# Editing a minibinder against an RNI-like protein from Adineta

The target was an RNI-like protein from Adineta, possibly a single domain of it. The site lay mostly on loops bearing aromatic and charged side chains, and extended onto neighboring strand and helix residues.

Target sequence: MQQTNIHNFWTYVYIHSHYDPHLIQLPHITRTLTTLNLNSNRIGAEGAQHLADALRTNTTLTTLDLSWNGIGAEGAQHLADALRTNTTLTTLYLNGNRIGAEGAEHIADALRTNTTLTTLNLHSNSIGAEGAQHLADALRTNTTLTTLSLYWNGIGEKGAEHIADSMRTNTILTTLSLDWNEIGDEGAQLIADALRRNVSVNMV

Starting minibinder, 71 residues: MPPPLDEDERRELREEFERNMRRYERRHGRPFPPRFLREFESIDRWTGRDFDQFLEEMRAAGVGGFFVIER

Predicted complex (target, then binder):
């Protein structure tokens, strides 16, 4: 279980930072870790800011799991700003962080310029149709993201339309997960029509 | 031990689950699988990881799917 790895230096630092926030700003993360799992650690927007500050200069971390940490739109903005300059992180999990449409917009803006992130998981973030529009618009120009999970985000039929439009021109994304987004029969058909290869269409 | 989902998270997930369940029933013309309805009743005790696992169990049982673009 990822949450039981007490040898993970960032996990140890985060646990102590809930009582002393200065401990979360440890330069040691920049020298030793390629994978950091902080799933379900109540990091919040402030903790996300500290992690984003570290990410701007870190050159070793490739995988970061921040799922279920109460990050919010504000924390997403901090992380997105870091993604504009970080060139080593390839995999980011942000599941269950209440990012919303506003947070999705910040992340989408970063995706327009970031060229190293290949996997982004945003499921259960209440992104909505508006957030889906922002992400879809970014996918028109992003050339490096291959995997995007948007499960359980209330995207709706209108959001599905925006995503389908982006898939007509984006040839880089190889895995797109849209289950449980209330996309309806018409939305699902639009996405299926936009995809050129064998895919499963799920209408919820 | 990770903390349980907070009250706002549970409320939002319940609302989304109810909407998704109704869409499933309209699409398939049959009730949502009772096993998963019963499992979801435990949401008050779940962590975020428990919810993520619930989603994976539904996917593995063929309740839902995803779009795959192959190159």
């Amino acid at each position: 279980m990822q949450q039981t790895n007490i040898h993970n230096f960032w996990t140890y630092v985060y646990i102590h930072s809930h009582y002393d926030p200065h401990l979360i700003q440890l330069p040691h993360i920049t020298r030793t870790l390629t994978t950091l799992n902080l799933n379900s650690n109540r990091i919040g927007a402030e903790g996300a800011q500290h992690l984003a500050d570290a990410l701007r200069t870190n050159t070793t971390l490739t995988t970061l799991d921040l799922s279920w940490n109460g990050i919010g739109a504000e924390g997403a903005q901090h992380l997105a700003d870091a993604l504009r300059t970080n060139t080593t992180l390839t995999t980011l999990y942000l599941n269950g962080n209440r990012i919303g449409a506003e947070g999705a917009e910040h992340i989408a803006d970063a995706l327009r310029t970031n060229t190293t992130l290949t996997t982004l998981n945003l499921h259960s973030n209440s992104i909505g149709a508006e957030g889906a529009q922002h992400l879809a618009d970014a996918l028109r120009t992003n050339t490096t993201l291959t995997t995007l999970s948007l499960y359980w985000n209330g995207i709706g039929e209108k959001g599905a339309e925006h995503i389908a439009d982006s898939m007509r021109t984006n040839t880089i994304l190889t895995t797109l997960s849209l289950d449980w987004n209330e996309i309806g029969d018409e939305g699902a058909q639009l996405i299926a029509d936009a995809l050129r290869r064998n895919v499963s269409v799920n209408m919820v | 031990m990770p903390p349980p989902l907070d009250e706002d998270e549970r409320r939002e997930l319940r609302e989304e689950f109810e909407r998704n369940m109704r869409r499933y029933e309209r699409r398939h013309g049959r009730p949502f699988p009772p096993r998963f309805l019963r499992e979801f009743e435990s949401i008050d005790r779940w962590t975020g990881r428990d919810f993520d696992q619930f989603l994976e169990e539904m996917r593995a049982a063929g309740v839902g799917g995803f779009f795959v673009i192959e190159r």

The binder's first and third helices initially lay against target Trp68, Trp152 and Trp180, while its C-terminal tail reached target Leu178, Ile191 and Leu195. All structures and binding outcomes here were predicted computationally, and none was measured in an experiment.

## 1. R23A+F66L

R23A+F66L gave a predicted gain over the starting design. In the first helix, binder Arg23 had rested against target Glu182, whereas alanine made no lasting contact. In the tail, binder Leu66 stayed against target Asp179, as phenylalanine had, and added a backbone hydrogen bond to it. Binder Ile69 also reached target Met167.

A better-seated tail may explain the gain, although neither edit was tested alone. This candidate became the working design.

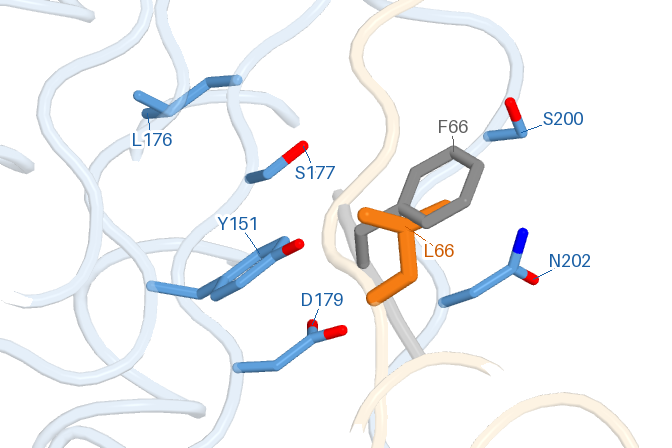
F66L near target Tyr151, Ser177 and Asp179, with the old side chain gray, the new one orange and target residues blue. Each close-up shows one of several predicted models, with close polar atoms joined by dashes; the description keeps to bonds found in a majority of the models.

## 2. F51I+F67W

F51I+F67W was computed to be strongly unfavorable. Binder Phe51, in the third helix, had spanned target Trp68 and Trp152, but the smaller, branched isoleucine reached only Trp68. In the tail, binder Trp67 exchanged a backbone hydrogen bond to target Asp179 for one to Leu178, and shifted from target Val201 toward Ile183 and Ala188.

Losing the aromatic bridge was a plausible cause, though the rearranged tail could also have contributed. Neither edit was kept.

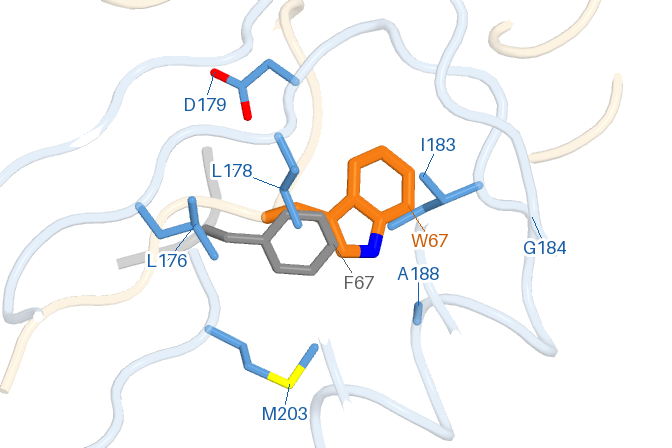
F67W beside target Leu178, Asp179, Ile183, Ala188 and Met203.

## 3. R49Y+F51M

A predicted loss followed R49Y+F51M, and both third-helix edits were dropped. Binder Tyr49 settled against target Asn39 and Ser40, where arginine had only grazed the surface. Binder Met51 still touched target Trp68 and Trp152, while binder Ile69 lost target Met167. A flexible methionine may fit between tryptophans less well than a flat ring, but its effect was not isolated.

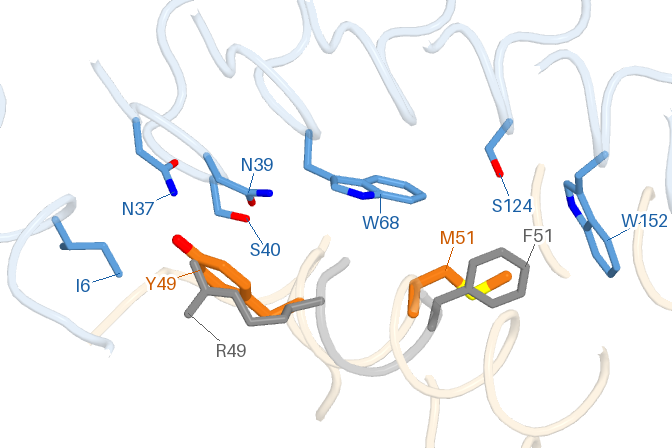
R49Y+F51M with target Asn39, Ser40, Trp68 and Trp152.

## 4. E57R

E57R left predicted binding essentially unchanged. Neither glutamate nor arginine at this third-helix position held a contact with the target, which probably explains why reversing the charge mattered so little. Elsewhere, binder Arg59 gained a salt bridge to target Asp179, and binder Arg19 lost its packing against target Glu182. The working design retained Glu57.

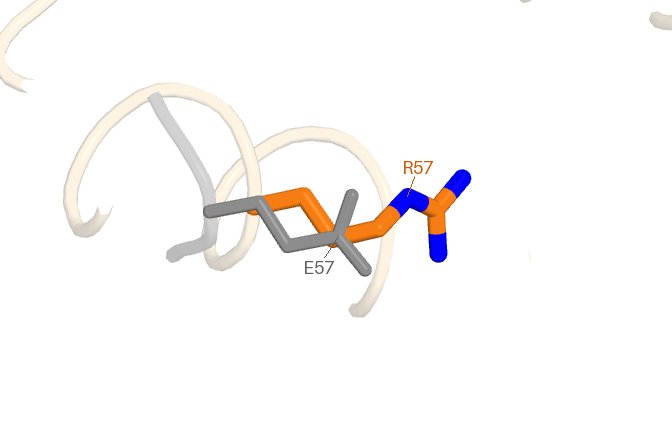
E57R, with no target residue near enough to be drawn.

## 5. M58F+E70V

M58F+E70V was computed to be unfavorable. Binder Phe58, in the third helix, lay against target Trp180 as methionine had. In the tail, Val70 replaced a loosely engaged glutamate and formed a backbone hydrogen bond with target Thr174.

However, binder Leu66 lost its hydrogen bond to target Asp179, and binder Ile69 and Arg71 left target Met167 and Thr171, respectively. The tail may have given up more than it gained, and the pair was set aside.

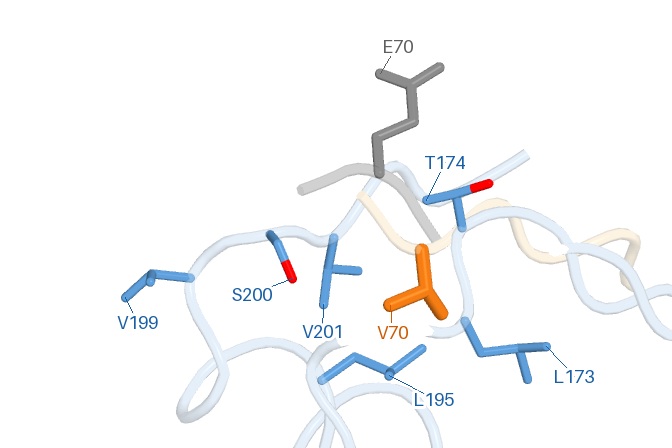
E70V among target Leu173, Thr174, Val199 and Ser200.

## 6. R19Y+D52W

R19Y+D52W brought a large predicted loss and was discarded. Binder Arg19, in the first helix, had formed a salt bridge with target Glu182. Binder Asp52, in the third, had hydrogen-bonded to target Trp68 and His123.

The edited binder could not be placed reliably, so its contacts were unknown. Tryptophan cannot accept hydrogen bonds as aspartate does and may have crowded this polar spot, but the tyrosine could share responsibility.

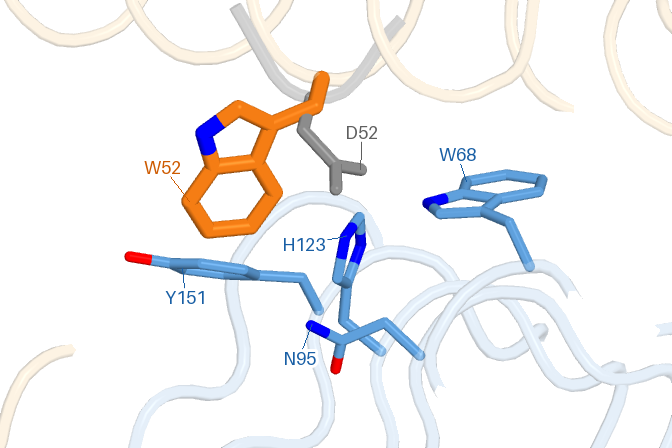
D52W with target Trp68, Asn95, His123 and Tyr151.

## 7. D6T+E70R

D6T+E70R was computed to be favorable. Binder Asp6, in the N-terminal loop, had no stable partner in the working design, and threonine only brushed target Arg42. In the tail, binder Arg70 lay against target Thr174 and hydrogen-bonded to the backbone of target Asn170 and Leu173. Binder Asp52 gained a hydrogen bond to target Asn95 and binder Arg59 a salt bridge to target Asp179, while binder Arg71 left target Thr171.

Unlike glutamate, an arginine side chain can donate hydrogen bonds to backbone carbonyls. That may have helped, though the two edits were not separated. Both entered the working design.

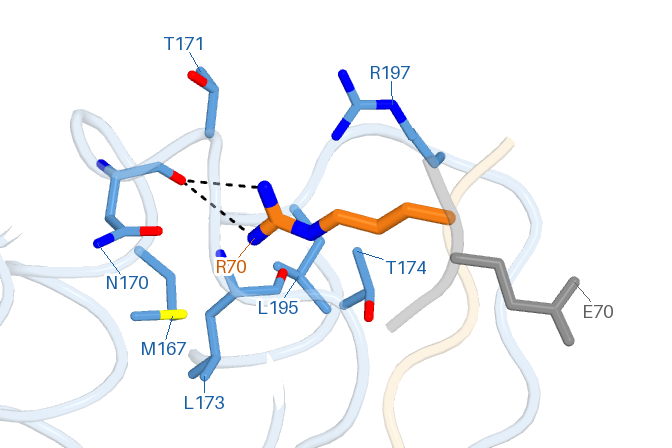
E70R near target Asn170, Thr171, Leu173 and Thr174.

## 8. E9H+R19Y

The first-helix pair E9H+R19Y produced a large predicted loss and was not adopted. Binder His9 kept glutamate's contact with target Trp68 and added target Gly96 and Arg98. Binder Tyr19 still touched target Glu182 but could not form a salt bridge, and binder Asp52 switched its hydrogen bond from target Asn95 to His123.

These contacts did not clearly explain so large a loss. Both candidates containing R19Y fared badly, but each carried another edit.

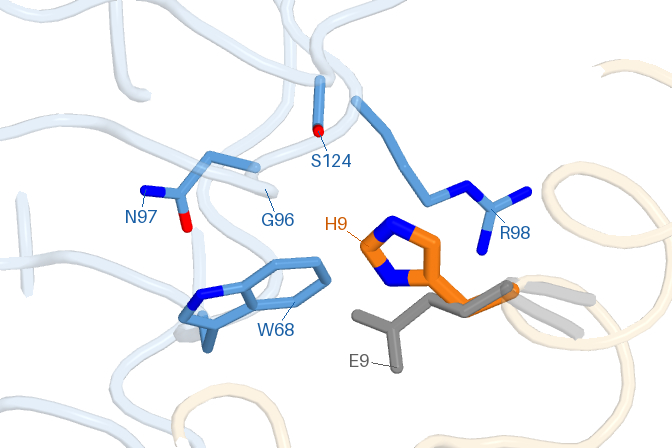
E9H beside target Trp68, Gly96 and Arg98.

## 9. F51P

F51P was computed to be strongly unfavorable, and the working design kept Phe51. The ring that had spanned target Trp68 and Trp152 was gone, and no dependable binding arrangement emerged. Proline also lacks the backbone NH used in helical hydrogen bonding, so the result could reflect a distorted third helix as well as lost packing.

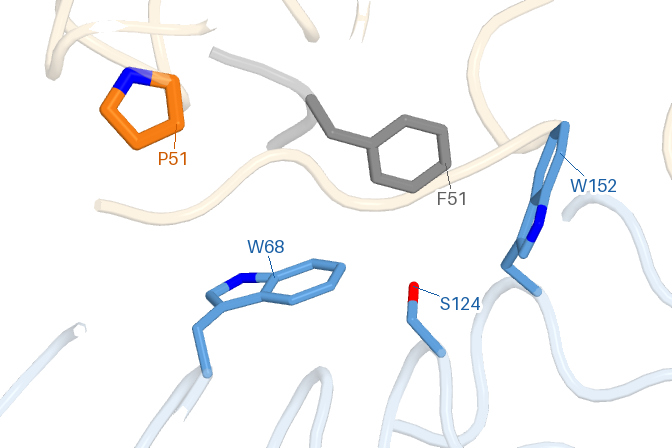
F51P laid onto the earlier design's pose, with target Trp68, Ser124 and Trp152.

## 10. P3F+L5F

With P3F+L5F came a large predicted loss. In the N-terminal loop, binder Pro3 had rested on target Ser40 and Arg42. Its replacement formed a backbone hydrogen bond with target Ser40 and lay against Asn41 and Arg42, while binder Phe5 kept leucine's contact with target Trp68.

Among other shifts, binder Glu9 lost target Trp68, and binder Asp52 traded target Asn95 for His123. The bulkier loop may have disturbed the arrangement around that tryptophan. Both edits were dropped.

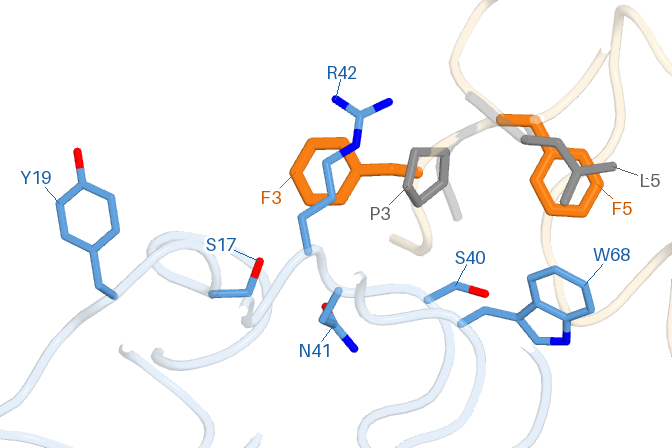
P3F+L5F with target Ser40, Asn41, Arg42 and Trp68.

## 11. L13I+A23P

L13I+A23P was computed to be unfavorable and was not carried forward. Binder Leu13 had sat against target Trp68, whereas isoleucine only skimmed target Trp68 and Trp152. Binder position 23 had no persistent contact before or after. Looser packing, a proline strain on the first helix, or both could account for the loss.

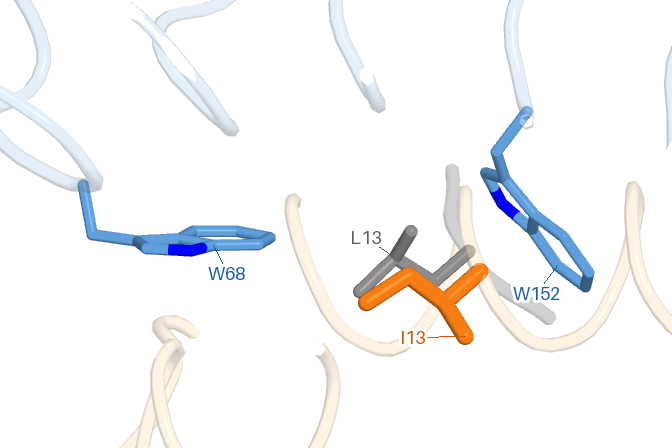
L13I next to target Trp68 and Trp152.

## 12. P2E

P2E was computed to be neutral. Near the binder's N-terminus, glutamate made fuller contact with target Ser40 than proline had. Binder Arg59 also reached target Tyr151, while binder Arg19 lost packing against target Glu182. These peripheral exchanges apparently offered no net benefit, and the working design kept Pro2.

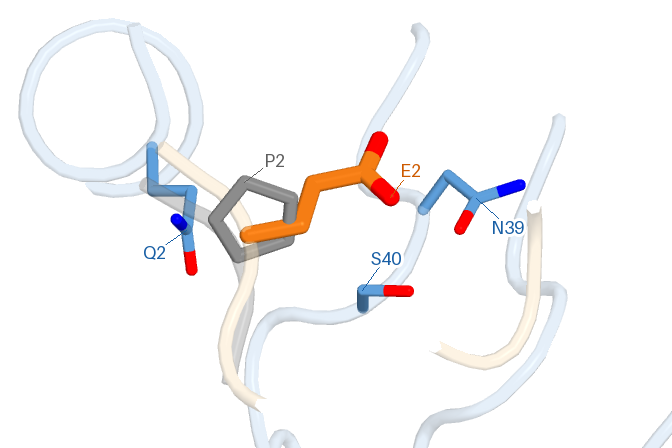
P2E near target Gln2, Asn39 and Ser40.

## 13. P2N+F51K

P2N+F51K led to a large predicted loss and was rejected. The binder's placement became too uncertain to assign new contacts. Binder Pro2 had only grazed target Ser40 and had tolerated glutamate, so suspicion fell mainly on binder Lys51. A charged, flexible side chain probably substituted poorly for the ring between target Trp68 and Trp152, although it was not tested alone.

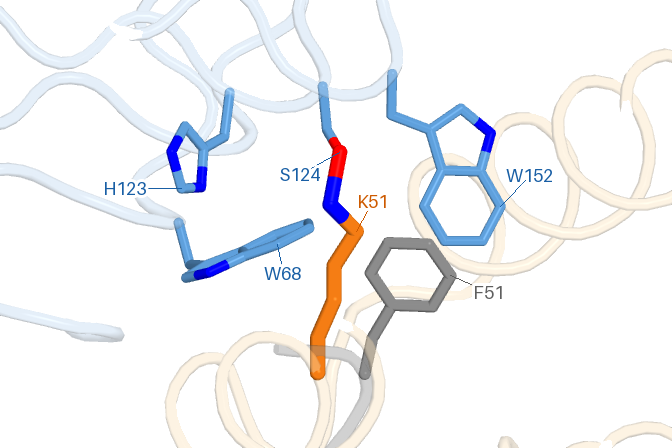
F51K with target Trp68, His123, Ser124 and Trp152.

## 14. E12Y+V68L

E12Y+V68L was computed to be unfavorable. In the first helix, binder Glu12 had formed a salt bridge with target Arg98. Tyrosine instead leaned on that arginine and hydrogen-bonded to the backbone of target Ser124. Binder Glu16 and Asp52 lost hydrogen bonds to target Trp152 and Asn95, respectively.

In the tail, binder Leu68 moved onto target Ser177, and the backbone pairing with target Leu176 passed from binder position 68 to Ile69. Either the lost charge pair or the slipped tail could have been costly. Neither edit was retained.

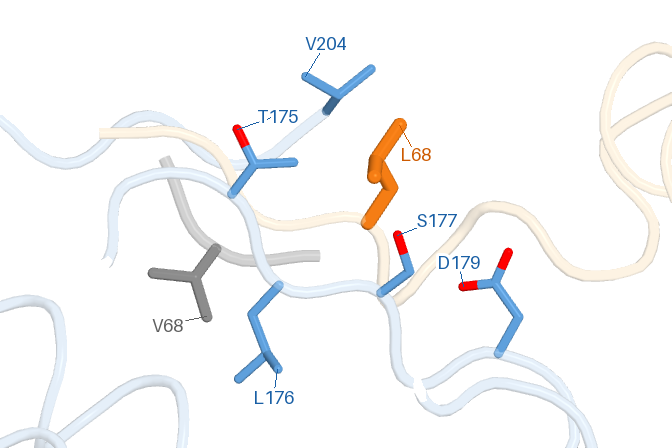
V68L, with the old binder laid onto the new pose, beside target Thr175, Leu176 and Ser177.

## 15. N20V

N20V yielded a predicted gain and joined the working design. Binder Asn20, in the first helix, had touched target Trp180, whereas valine contacted both Trp152 and Trp180. Binder Arg59 also settled against target Trp180. The gain belonged to this edit alone, probably because a compact nonpolar side chain suited the tryptophan rings better than a polar amide.

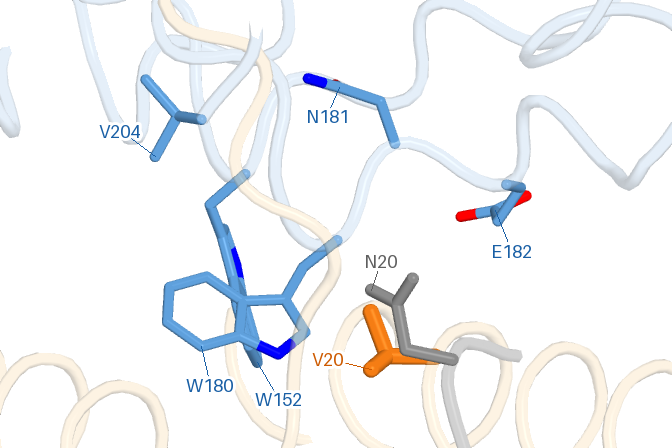
N20V with target Trp152, Trp180 and Glu182.

## 16. R19T

R19T made no appreciable difference to predicted binding and was not kept. In the first helix, threonine stayed against target Glu182 but gave up arginine's salt bridge. That charge pair therefore seemed dispensable here, which suggested that its removal alone did not explain the losses in the R19Y candidates.

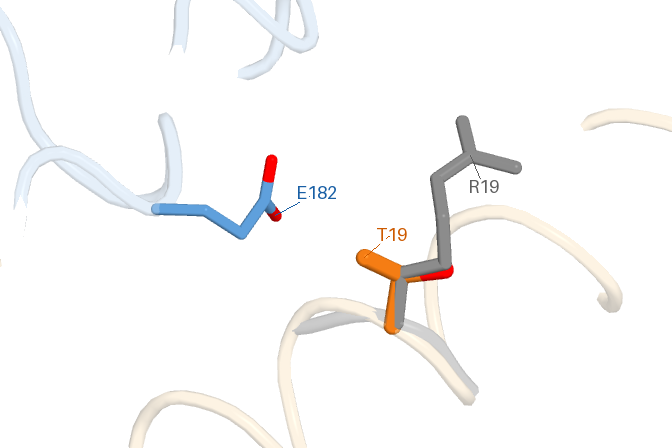
R19T beside target Glu182.

## 17. E16K

E16K resulted in a predicted loss, so the working design stood. Binder Glu16, in the first helix, had hydrogen-bonded to target Ser126 and Trp152. Lysine preserved packing against the tryptophan but neither bond, and binder Arg59 moved from target Trp180 to Tyr151. The position appeared to need a hydrogen-bond acceptor, which a lysine side chain cannot supply.

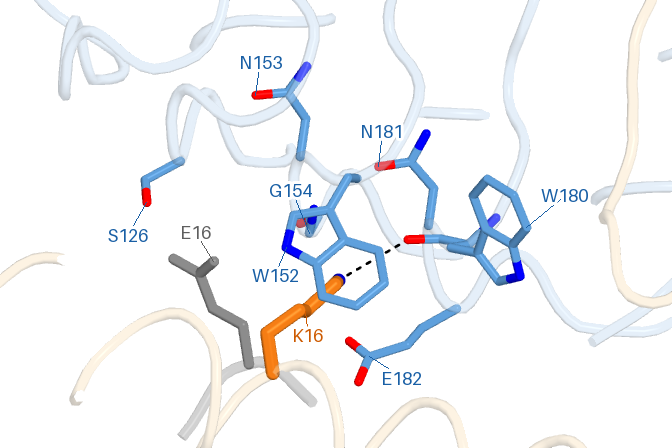
E16K near target Ser126, Trp152 and Trp180.

## The best design and what the predictions favored

The best design was candidate 15, carrying D6T+N20V+R23A+F66L+E70R. It showed a large predicted gain over the start and had a confidently modelled interface.

Final sequence: MPPPLTEDERRELREEFERVMRAYERRHGRPFPPRFLREFESIDRWTGRDFDQFLEEMRAAGVGGLFVIRR

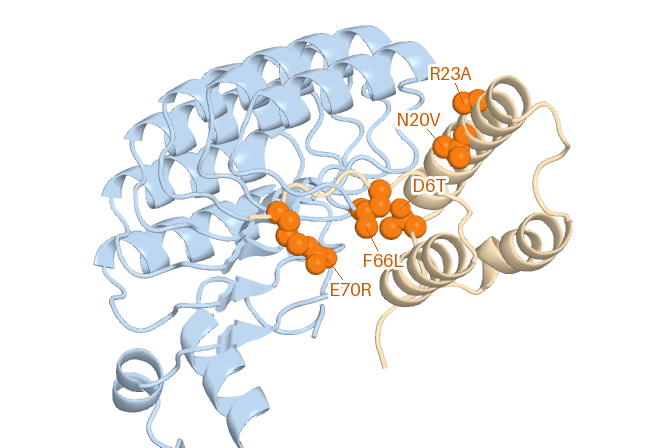
The whole final complex, with the target pale blue, the binder pale orange and side chains that differ from the start as orange spheres.

The predictions favored nonpolar cover for target Trp68, Trp152 and Trp180, supplied by binder Leu5, Leu13, Phe17, Val20, Phe51, Leu55 and Met58. Valine at binder position 20 was the only gain traced to a single edit. Every candidate that replaced binder Phe51 lost ground, which pointed to an aromatic ring there, although only proline was tried alone.

Around this core, the favored designs kept acidic binder residues: Glu12 for target Arg98, Glu16 for target Ser126 and Trp152, and Asp52 for target Trp68 and Asn95. The evidence was most direct for Glu16. The tail formed a second anchor, with binder Leu66, Val68, Ile69 and Arg70 making backbone hydrogen bonds along target Asp179, Leu176 and Thr174. Binder Phe67 and Ile69 covered the hydrophobic target residues Ile191, Met167 and Leu195.

Binder positions 2, 19 and 57 tolerated glutamate, threonine and arginine, respectively. The predictions argued against lysine at binder position 16 and proline within the helices. With less certainty, because the edits came in pairs, they also disfavored bulky aromatics at binder positions 3, 5, 19 and 52, and changes that shifted the tail's backbone pairing.